The target is a bacterial nucleotidyltransferase.

Target sequence: MKTDKSINQFGLRESDLAYIVKTLSRFDTIDKAIIFGSRAKGTYRNGSDVDIAIKGTIDLKTIAKLSYLLNQESFMPYKFDIVNYSKTQHGDLKEHIDRVGILIYDKNILQSA

Starting nanobody, numbered sequentially rather than by an antibody scheme: QLQLVESGGGLVQAGGSLRLSCTASGSIYSMGWFRQGPGKEREFVAYILNDVGLIYYADSVKGRFTISRDNAKNTLYLQMNSLKSEDTAVYYCAALRTLLDDEFVWGKGTRVTVSS

A model of the two together, with the target as the first chain:
């Protein structure tokens, strides 16, 4: 039986991705979450950040709380960088996310049991 | 205009099986199945969330339903086993054309009736 060693294309354990998605689902104001950057492109290296854009009715408290839950409380061995897609003013970053981003969470599709 | 065409619905006895199909006429990012029972809101059933194959199931169908996708045929399937009367609904194929689309493209639905 294959267990905790299953690594997805993002370089993340499948159980860690499930944890990230469950954590995202705790926020009513997050509509979508998108992995971007090197882990979305498959060009990541050891120690690369996990770059996540979130879309929705997002304020600074949501960014701070989510970042804390993923970076500090979760005990996962990754460093998460959380950005608000709707407030991204840098056109190149927004275009990058649109072009190479991979959707990992959508509230309208997924519901917590 | 992207169109989704479902097929495979019908009348089936409880404990039976059905396989639904949905063919897309154009490019899609993600596809899945929703259903609407009598007098209820449309609800999530199973969804393939992205092009790398991340799959989610509603708790009520886990272990009984299997979603799959044939990218070469641009076709989505839902294998429904061990059907219960609670599974009676109109089943809708839904798709997002891009990861950032806010609105699904919907098929017209296919009716599934599970009798005792």
């Amino acid at each position: 039986m294959k267990t905790d060693k299953s690594i997805n294309q993002f370089g993340l354990r499948e159980s860690d991705l499930a944890y990230i998605v469950k954590t995202l689902s705790r926020f009513d104001t997050i509509d979508k979450a998108i992995i971007f950057g090197s882990r979305a492109k498959g060009t990541y290296r050891n120690g690369s950040d996990v770059d996540i854009a979130i879309k929705g009715t997002i304020d600074l408290k949501t960014i701070a709380k989510l970042s804390y839950l993923l970076n500090q409380e979760s005990f996962m061995p990754y460093k998460f960088d959380i950005v608000n897609y709707s407030k991204t003013q840098h056109g190149d970053l927004k275009e990058h996310i649109d072009r190479v981003g991979i959707l990992i969470y959508d509230k309208n599709i997924l519901q917590s049991a | 205009q992207l169109q989704l065409v479902e097929s495979g619905g019908g009348l089936v006895q409880a404990g039976g099986s059905l396989r639904l199909s949905c063919t897309a006429s154009g490019s899609i990012y993600s596809m899945g199945w929703f259903r609407q029972g009598p007098g209820k809101e449309r609800e999530f059933v199973a969804y393939i969330l992205n092009d790398v194959g991340l799959i989610y199931y509603a708790d009520s169908v886990k272990g009984r339903f299997t979603i799959s996708r044939d990218n070469a045929k641009n076709t989505l399937y839902l294998q429904m086993n061990s059907l219960k009367s609670e599974d009676t609904a109109v089943y809708y194929c839904a798709a997002l054309r891009t990861l950032l689309d806010d609105e699904f493209v919907w098929g017209k639905g296919t009716r599934v009736t599970v009798s005792s």

All structures and binding effects described here are computed, and none has been measured.

If the starting design acquires D102→W, which way does binding move? Downward, by prediction. The binder's D102 forms a salt bridge with the target's K55, which a neutral tryptophan cannot do. The variant cannot be placed on the target with confidence, so it is unclear whether the lost charge or the added bulk matters more. The starting sequence remains the working design.

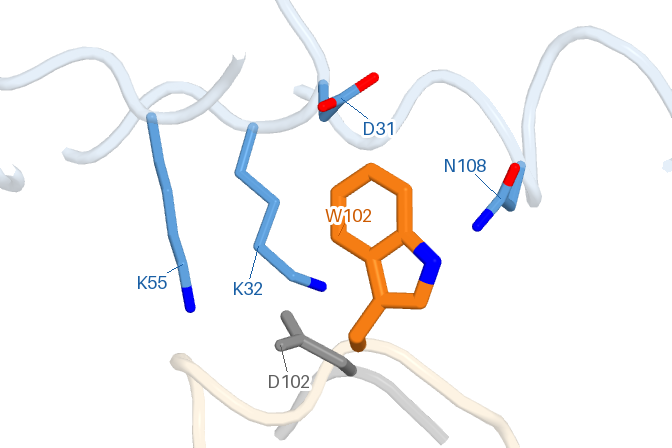
D102→W is shown with the old side chain in gray, the new one in orange, and target residues D31, K32, K55 and N108 in blue. Only one of the repeated predictions is pictured each time, with dashes for its possible hydrogen bonds; the text follows the consensus of the predictions, so the two can differ.

Does L99→M give the target a stronger partner than the working design? Yes, a far stronger one is predicted. Leucine lies against the target's I34 and G101 and makes a backbone hydrogen bond to its K32. Methionine keeps all of this and also reaches the target's I102 and L103, although the binder's L100 loses a backbone hydrogen bond to target K55. A longer, unbranched side chain probably fits this largely nonpolar patch better. M99 joins the working design.

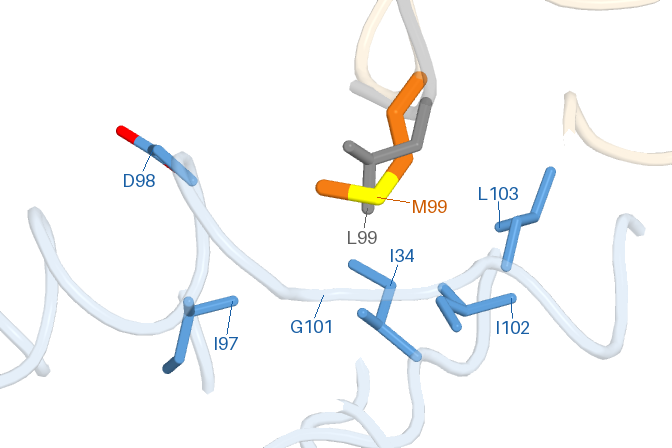
L99→M is shown among target residues I34, I97, D98, G101, I102 and L103.

Is D101→E a good idea or a bad one for binding? Neither, as predicted binding holds about steady. Both aspartate and glutamate hydrogen-bond to the target's K32 through the backbone, which may be why a longer side chain makes little difference. The working design keeps D101.

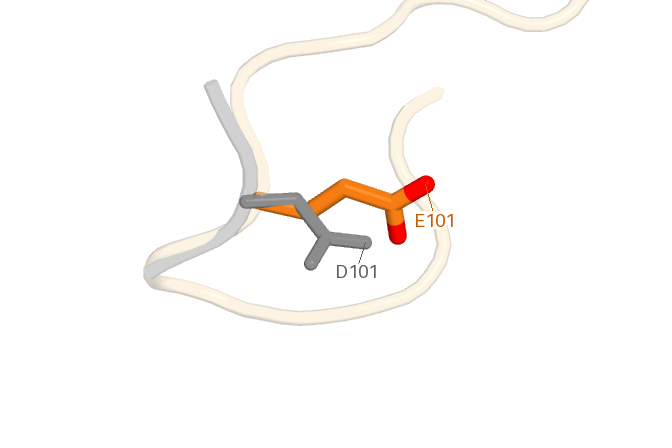
D101→E is shown with no target residue near enough to draw.

What does D102→W do to affinity now that M99 is in place? It lowers the computed affinity. Tryptophan gives up the salt bridge with the target's K55, rests against its D31 and N108, and makes a backbone hydrogen bond to N108. These new contacts apparently do not repay the cost of putting a large ring in polar surroundings. D102 stays.

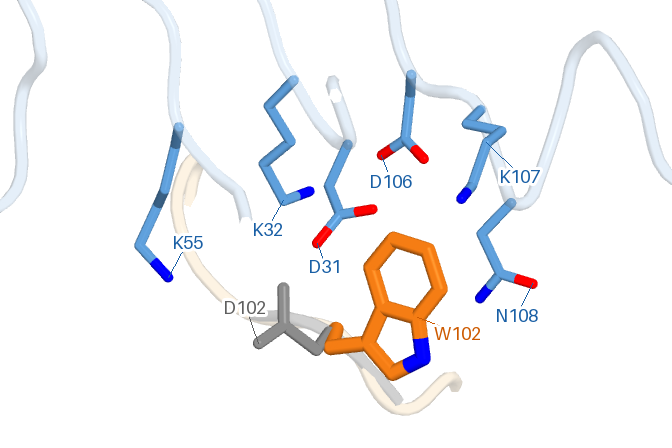
D102→W is shown beside target residues D31, K32, K55, D106, K107 and N108.

Does the N50→M variant gain or lose affinity? It is predicted to lose a great deal. The binder's N50 touches the target's I102 and hydrogen-bonds to the backbone of its L103. Methionine has no amide group to make that bond, a plausible cause of the loss, though the variant's position on the target is too uncertain to confirm it. N50 stays.

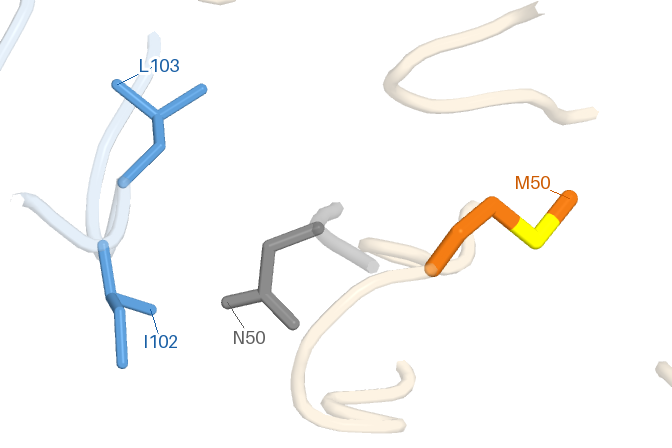
N50→M is shown near target residues I102 and L103, with the variant laid onto the earlier design's pose.

Consider V52→H, L54→K and M99→V together: do they raise, lower or preserve binding? They lower predicted binding sharply. In the working design, V52 meets the target's Q9 and I102, L54 meets its L17 and I104, and M99 covers the patch around its I34. The substitutions put polar or charged groups on mostly hydrophobic surface and shorten residue 99. No reliable arrangement of the complex emerges, and the blame cannot be divided. None is kept.

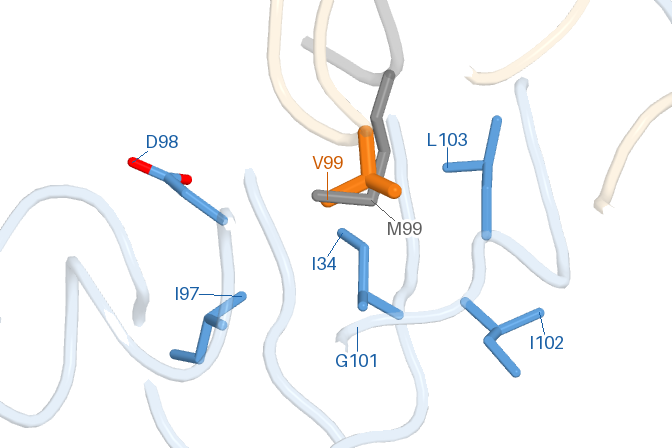
M99→V is shown with target residues I34, I97, D98, G101, I102 and L103.

If the working design takes on Y29→W, Y47→W and F104→P, where does binding go? Far downward, according to the prediction. The binder's W29 still touches target L103 but lacks tyrosine's hydrogen bond to that residue's backbone. W47 meets target I109 as Y47 does, while P104 gives up phenylalanine's contacts with target N108 and I109.

Elsewhere, the binder's L96 gains contact with target I109 and its D102 gains a backbone hydrogen bond to target N108, while its V52 leaves target I102. The losses at 29 and 104 are both plausible causes, but this trial cannot separate them. The working design is unchanged.

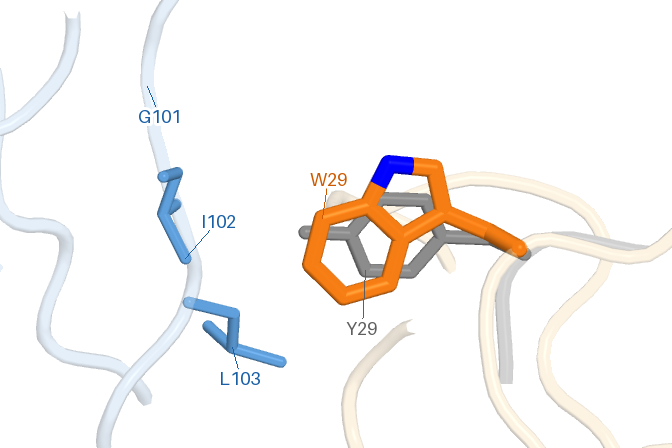
Y29→W is shown next to target residues G101, I102 and L103.

Do Y56→R, D101→G and F104→V make a stronger partner for the target? No, a much weaker one is expected. The binder's Y56 hydrogen-bonds to the backbone of target I104 and leans on target L110. Its D101 makes a backbone bond to target K32, and its F104 lies against target N108 and I109. Removing both aromatic rings and loosening a loop with glycine could each do harm, but the variant has no dependable modelled position to check this against. All three are dropped.

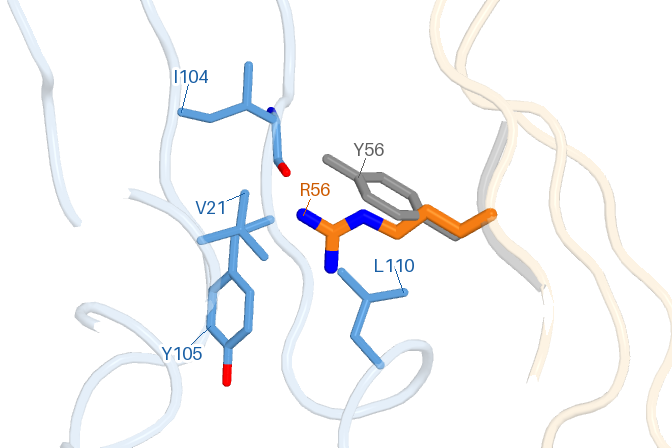
Y56→R is shown with target residues V21, I104, Y105 and L110, with the variant laid onto the earlier design's pose.

Is G53→D good or bad for binding? Neither, since computed binding is about the same. Neither glycine nor aspartate makes lasting contact with the target here, so the added charge seems to have nothing to act on. G53 stays.

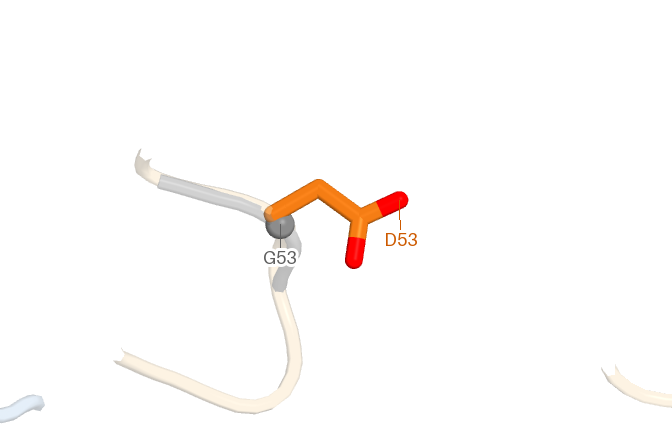
G53→D is shown with no target residue within drawing distance.

What does D102→Q do to affinity? It leaves predicted affinity essentially unchanged. The salt bridge with the target's K55 disappears, and glutamine only grazes its K32, K55 and N108. This suggests that the bridge is dispensable, and that tryptophan's penalty here owes more to its bulk or hydrophobicity than to the missing charge. The working design retains D102.

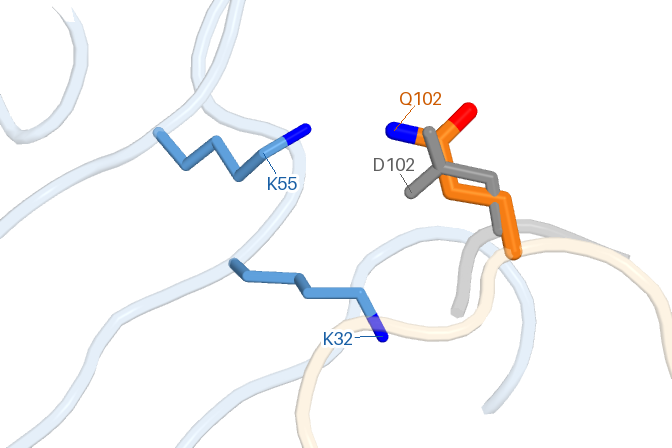
D102→Q is shown beside target residues K32 and K55.

Does a variant carrying I28→T, T98→G and L100→V gain or lose affinity? It gains predicted affinity. Binder positions 28 and 98 have no consistent contact with the target before or after. L100 touches the target's Y85, whereas V100 touches both Y85 and K55. Meanwhile the binder's M99 loses its backbone bond to target K32 and its contact with target L103. Valine may fit more snugly, or glycine may let the loop settle differently, but no single substitution can be credited. All three enter the working design.

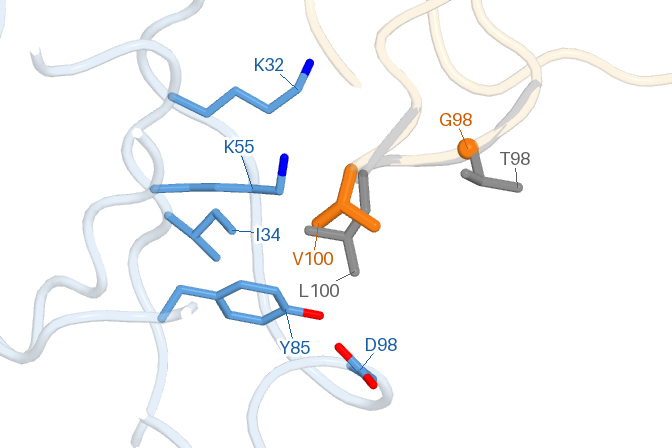
L100→V and T98→G are shown with target residues K32, I34, K55, Y85 and D98.

Consider L49→I: does it raise, lower or preserve binding? It lowers modelled binding by a wide margin. Leucine spans the target's L103, I104 and Y105, while isoleucine reaches only L103. The binder's neighboring N50 loses both its contact with target I102 and its hydrogen bond to the L103 backbone, and the binder's F34 leaves target I109.

A new backbone bond from binder V52 to target Q9 and a contact between binder L54 and target F10 do not compensate. Branching closer to the backbone probably shifts how the two surfaces meet. L49 stays.

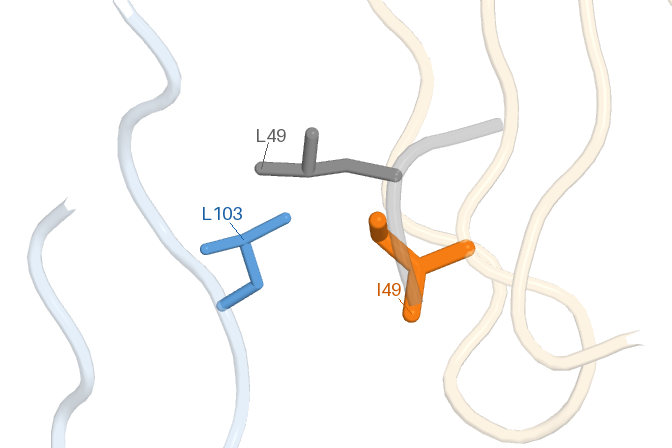
L49→I is shown with target residue L103, with the old binder laid onto the new pose.

If the working design acquires M99→L, which way does binding move? The prediction is downward. Both residues contact the target's I34, G101 and I102, and leucine even adds its L103, so the contacts do not explain the drop. The result does agree with the earlier comparison of these two residues. M99 stays.

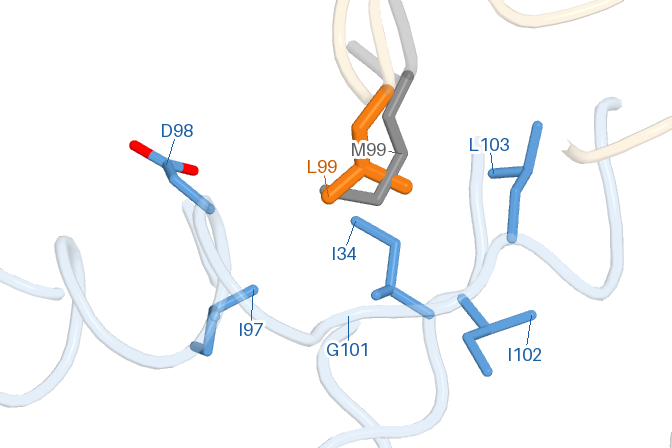
M99→L is shown among target residues I34, I97, D98, G101, I102 and L103.

Does Y29→L give the target a stronger partner? No, the predicted partner is far weaker. Tyrosine rests on the target's L103 and hydrogen-bonds to its backbone. Leucine has neither the ring nor the hydroxyl, which may explain the loss, although how the variant would sit on the target is uncertain. Y29 is retained.

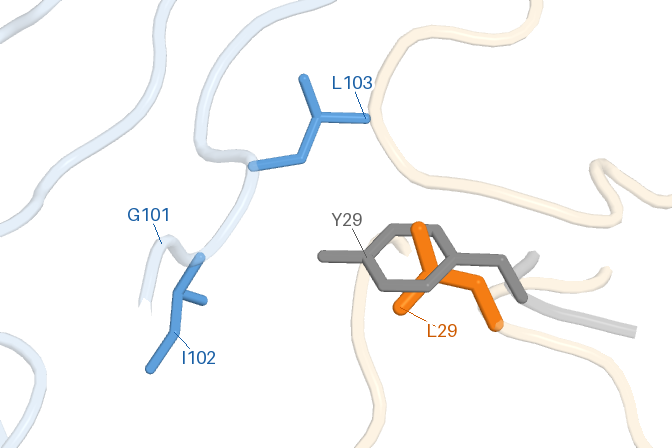
Y29→L is shown next to target residues G101, I102 and L103.

Is Y56→W a good idea or a bad one? Neither, as expected binding stays about level. Tyrosine touches the target's L110 and bonds to the backbone of its I104. Tryptophan loses that bond but spreads across the target's V21, Y105, I109 and L110. The binder also loses F44's backbone bond to target S112, L49's contact with target L103, and a salt bridge from D102 to target K32. Broader packing seems to offset these losses, and Y56 stays.

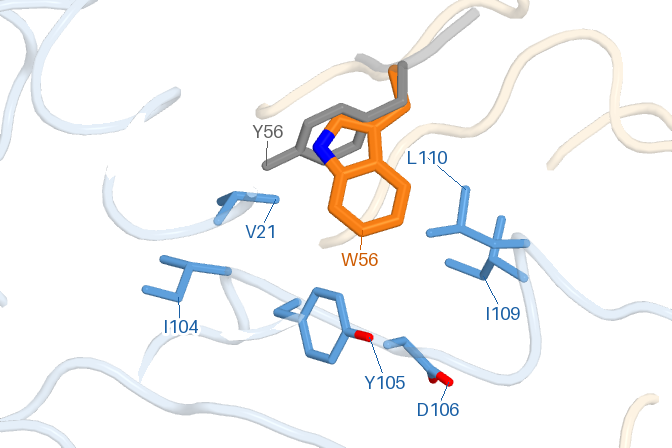
Y56→W is shown with target residues V21, I104, Y105, D106, I109 and L110.

What does F104→L do to affinity? It raises the predicted affinity. Both side chains sit against I109 in a helix of the target. With leucine, the binder's L96 also reaches I109 and its M99 regains the backbone bond to target K32, while its F44 leaves I109 and its D102 loses the salt bridge to K32. The smaller hydrophobic residue may let its neighbors settle better around the helix. L104 joins the working design.

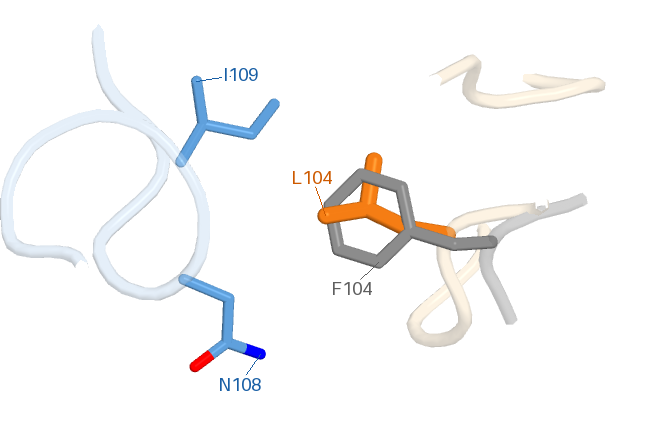
F104→L is shown beside target residues N108 and I109.

Does the variant with Y29→F, V100→I and D101→T gain or lose affinity? It loses computed affinity. The binder's I100 keeps valine's contacts with target K55 and Y85, and T101 keeps the backbone bond to target K32. F29 still touches target L103 but has no hydroxyl to bond to its backbone. The binder's F34, Y56 and M99 also lose contact with the target's S112, V21 and I102, respectively. The missing hydroxyl is a reasonable suspect, though this trial does not isolate it. None of the three is carried forward.

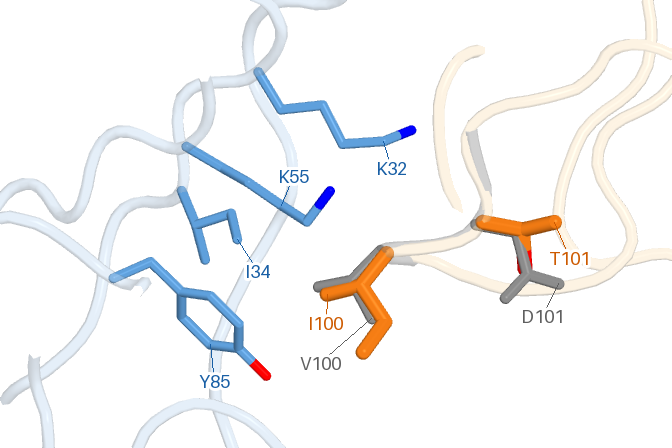
V100→I and D101→T are shown with target residues K32, I34, K55 and Y85.

Consider Y29→W on its own: does it raise, lower or preserve binding? It lowers predicted binding greatly. Tyrosine's packing and hydrogen bond at the target's L103 give way to a faint brush against its G101 and L103, although the binder's M99 gains contact with L103. A large aromatic ring alone does not appear to be enough, and the site probably depends on tyrosine's shape and hydroxyl together. Y29 stays.

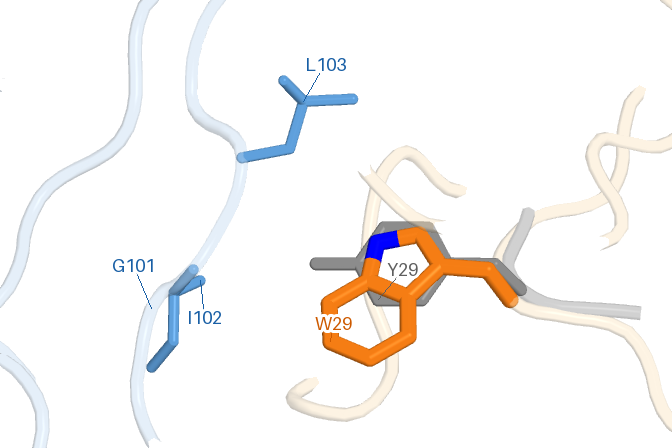
Y29→W is shown near target residues G101, I102 and L103.

If the working design takes on M99→I, where does binding go? Downward, by prediction. Methionine contacts the target's I34, I97, G101 and I102 and makes a backbone bond to its K32. Isoleucine loses I97 and that bond while picking up the target's D98 and L103. The binder's V100 gains a backbone bond to target K55, and its F34 leaves target S112. As with leucine, a branched side chain seems to follow this surface less well than flexible methionine. M99 stays.

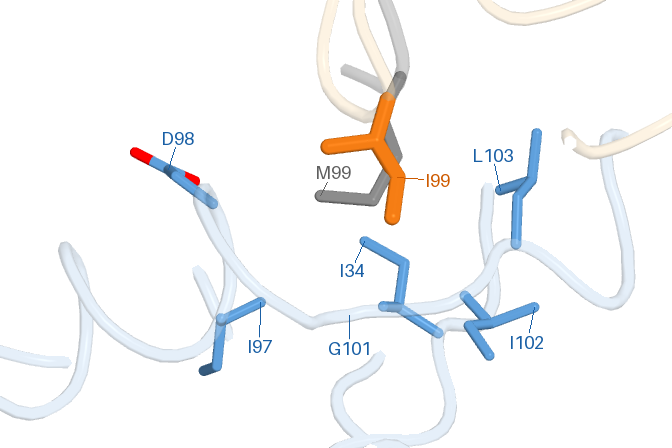
M99→I is shown among target residues I34, I97, D98, G101, I102 and L103.

The best design of the series carries I28→T, T98→G, L99→M, L100→V and F104→L. It is predicted to bind far better than the start, and its interface is modelled with confidence.

Final sequence: QLQLVESGGGLVQAGGSLRLSCTASGSTYSMGWFRQGPGKEREFVAYILNDVGLIYYADSVKGRFTISRDNAKNTLYLQMNSLKSEDTAVYYCAALRGMVDDELVWGKGTRVTVSS

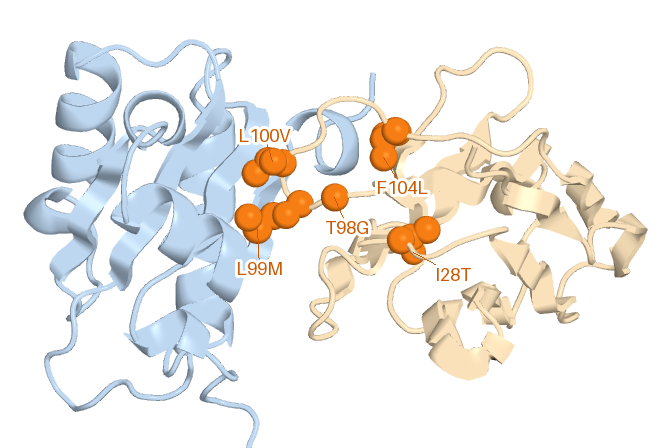
The whole final complex is shown with the target in pale blue, the binder in pale orange, and the side chains that differ from the start as orange spheres.

The predictions favor a binder that grips the target's strand from I102 to Y105 with both hydrophobic packing and hydrogen bonds to its backbone. On the binder, that means tyrosine at 29 and asparagine at 50, each bonded to target L103, with leucine at 49 lying along the strand. Position 56 accepts tyrosine or tryptophan. The nonpolar V52 and L54 add packing nearby, though neither is tested alone.

Beside the strand, the predictions favor methionine at binder position 99, against the target's I34, I97, G101 and I102, and leucine over phenylalanine at 104, where it joins the binder's F34, Y47 and L96 around target I109. The binder's V100, on target K55 and Y85, is favored as part of a set with T28 and G98. Charge appears to matter less at the margins, where G53→D, D101→E and D102→Q change little.

The substitutions to avoid, by these predictions, are leucine or tryptophan at binder position 29, isoleucine at 49, methionine at 50, branched residues at 99 and tryptophan at 102.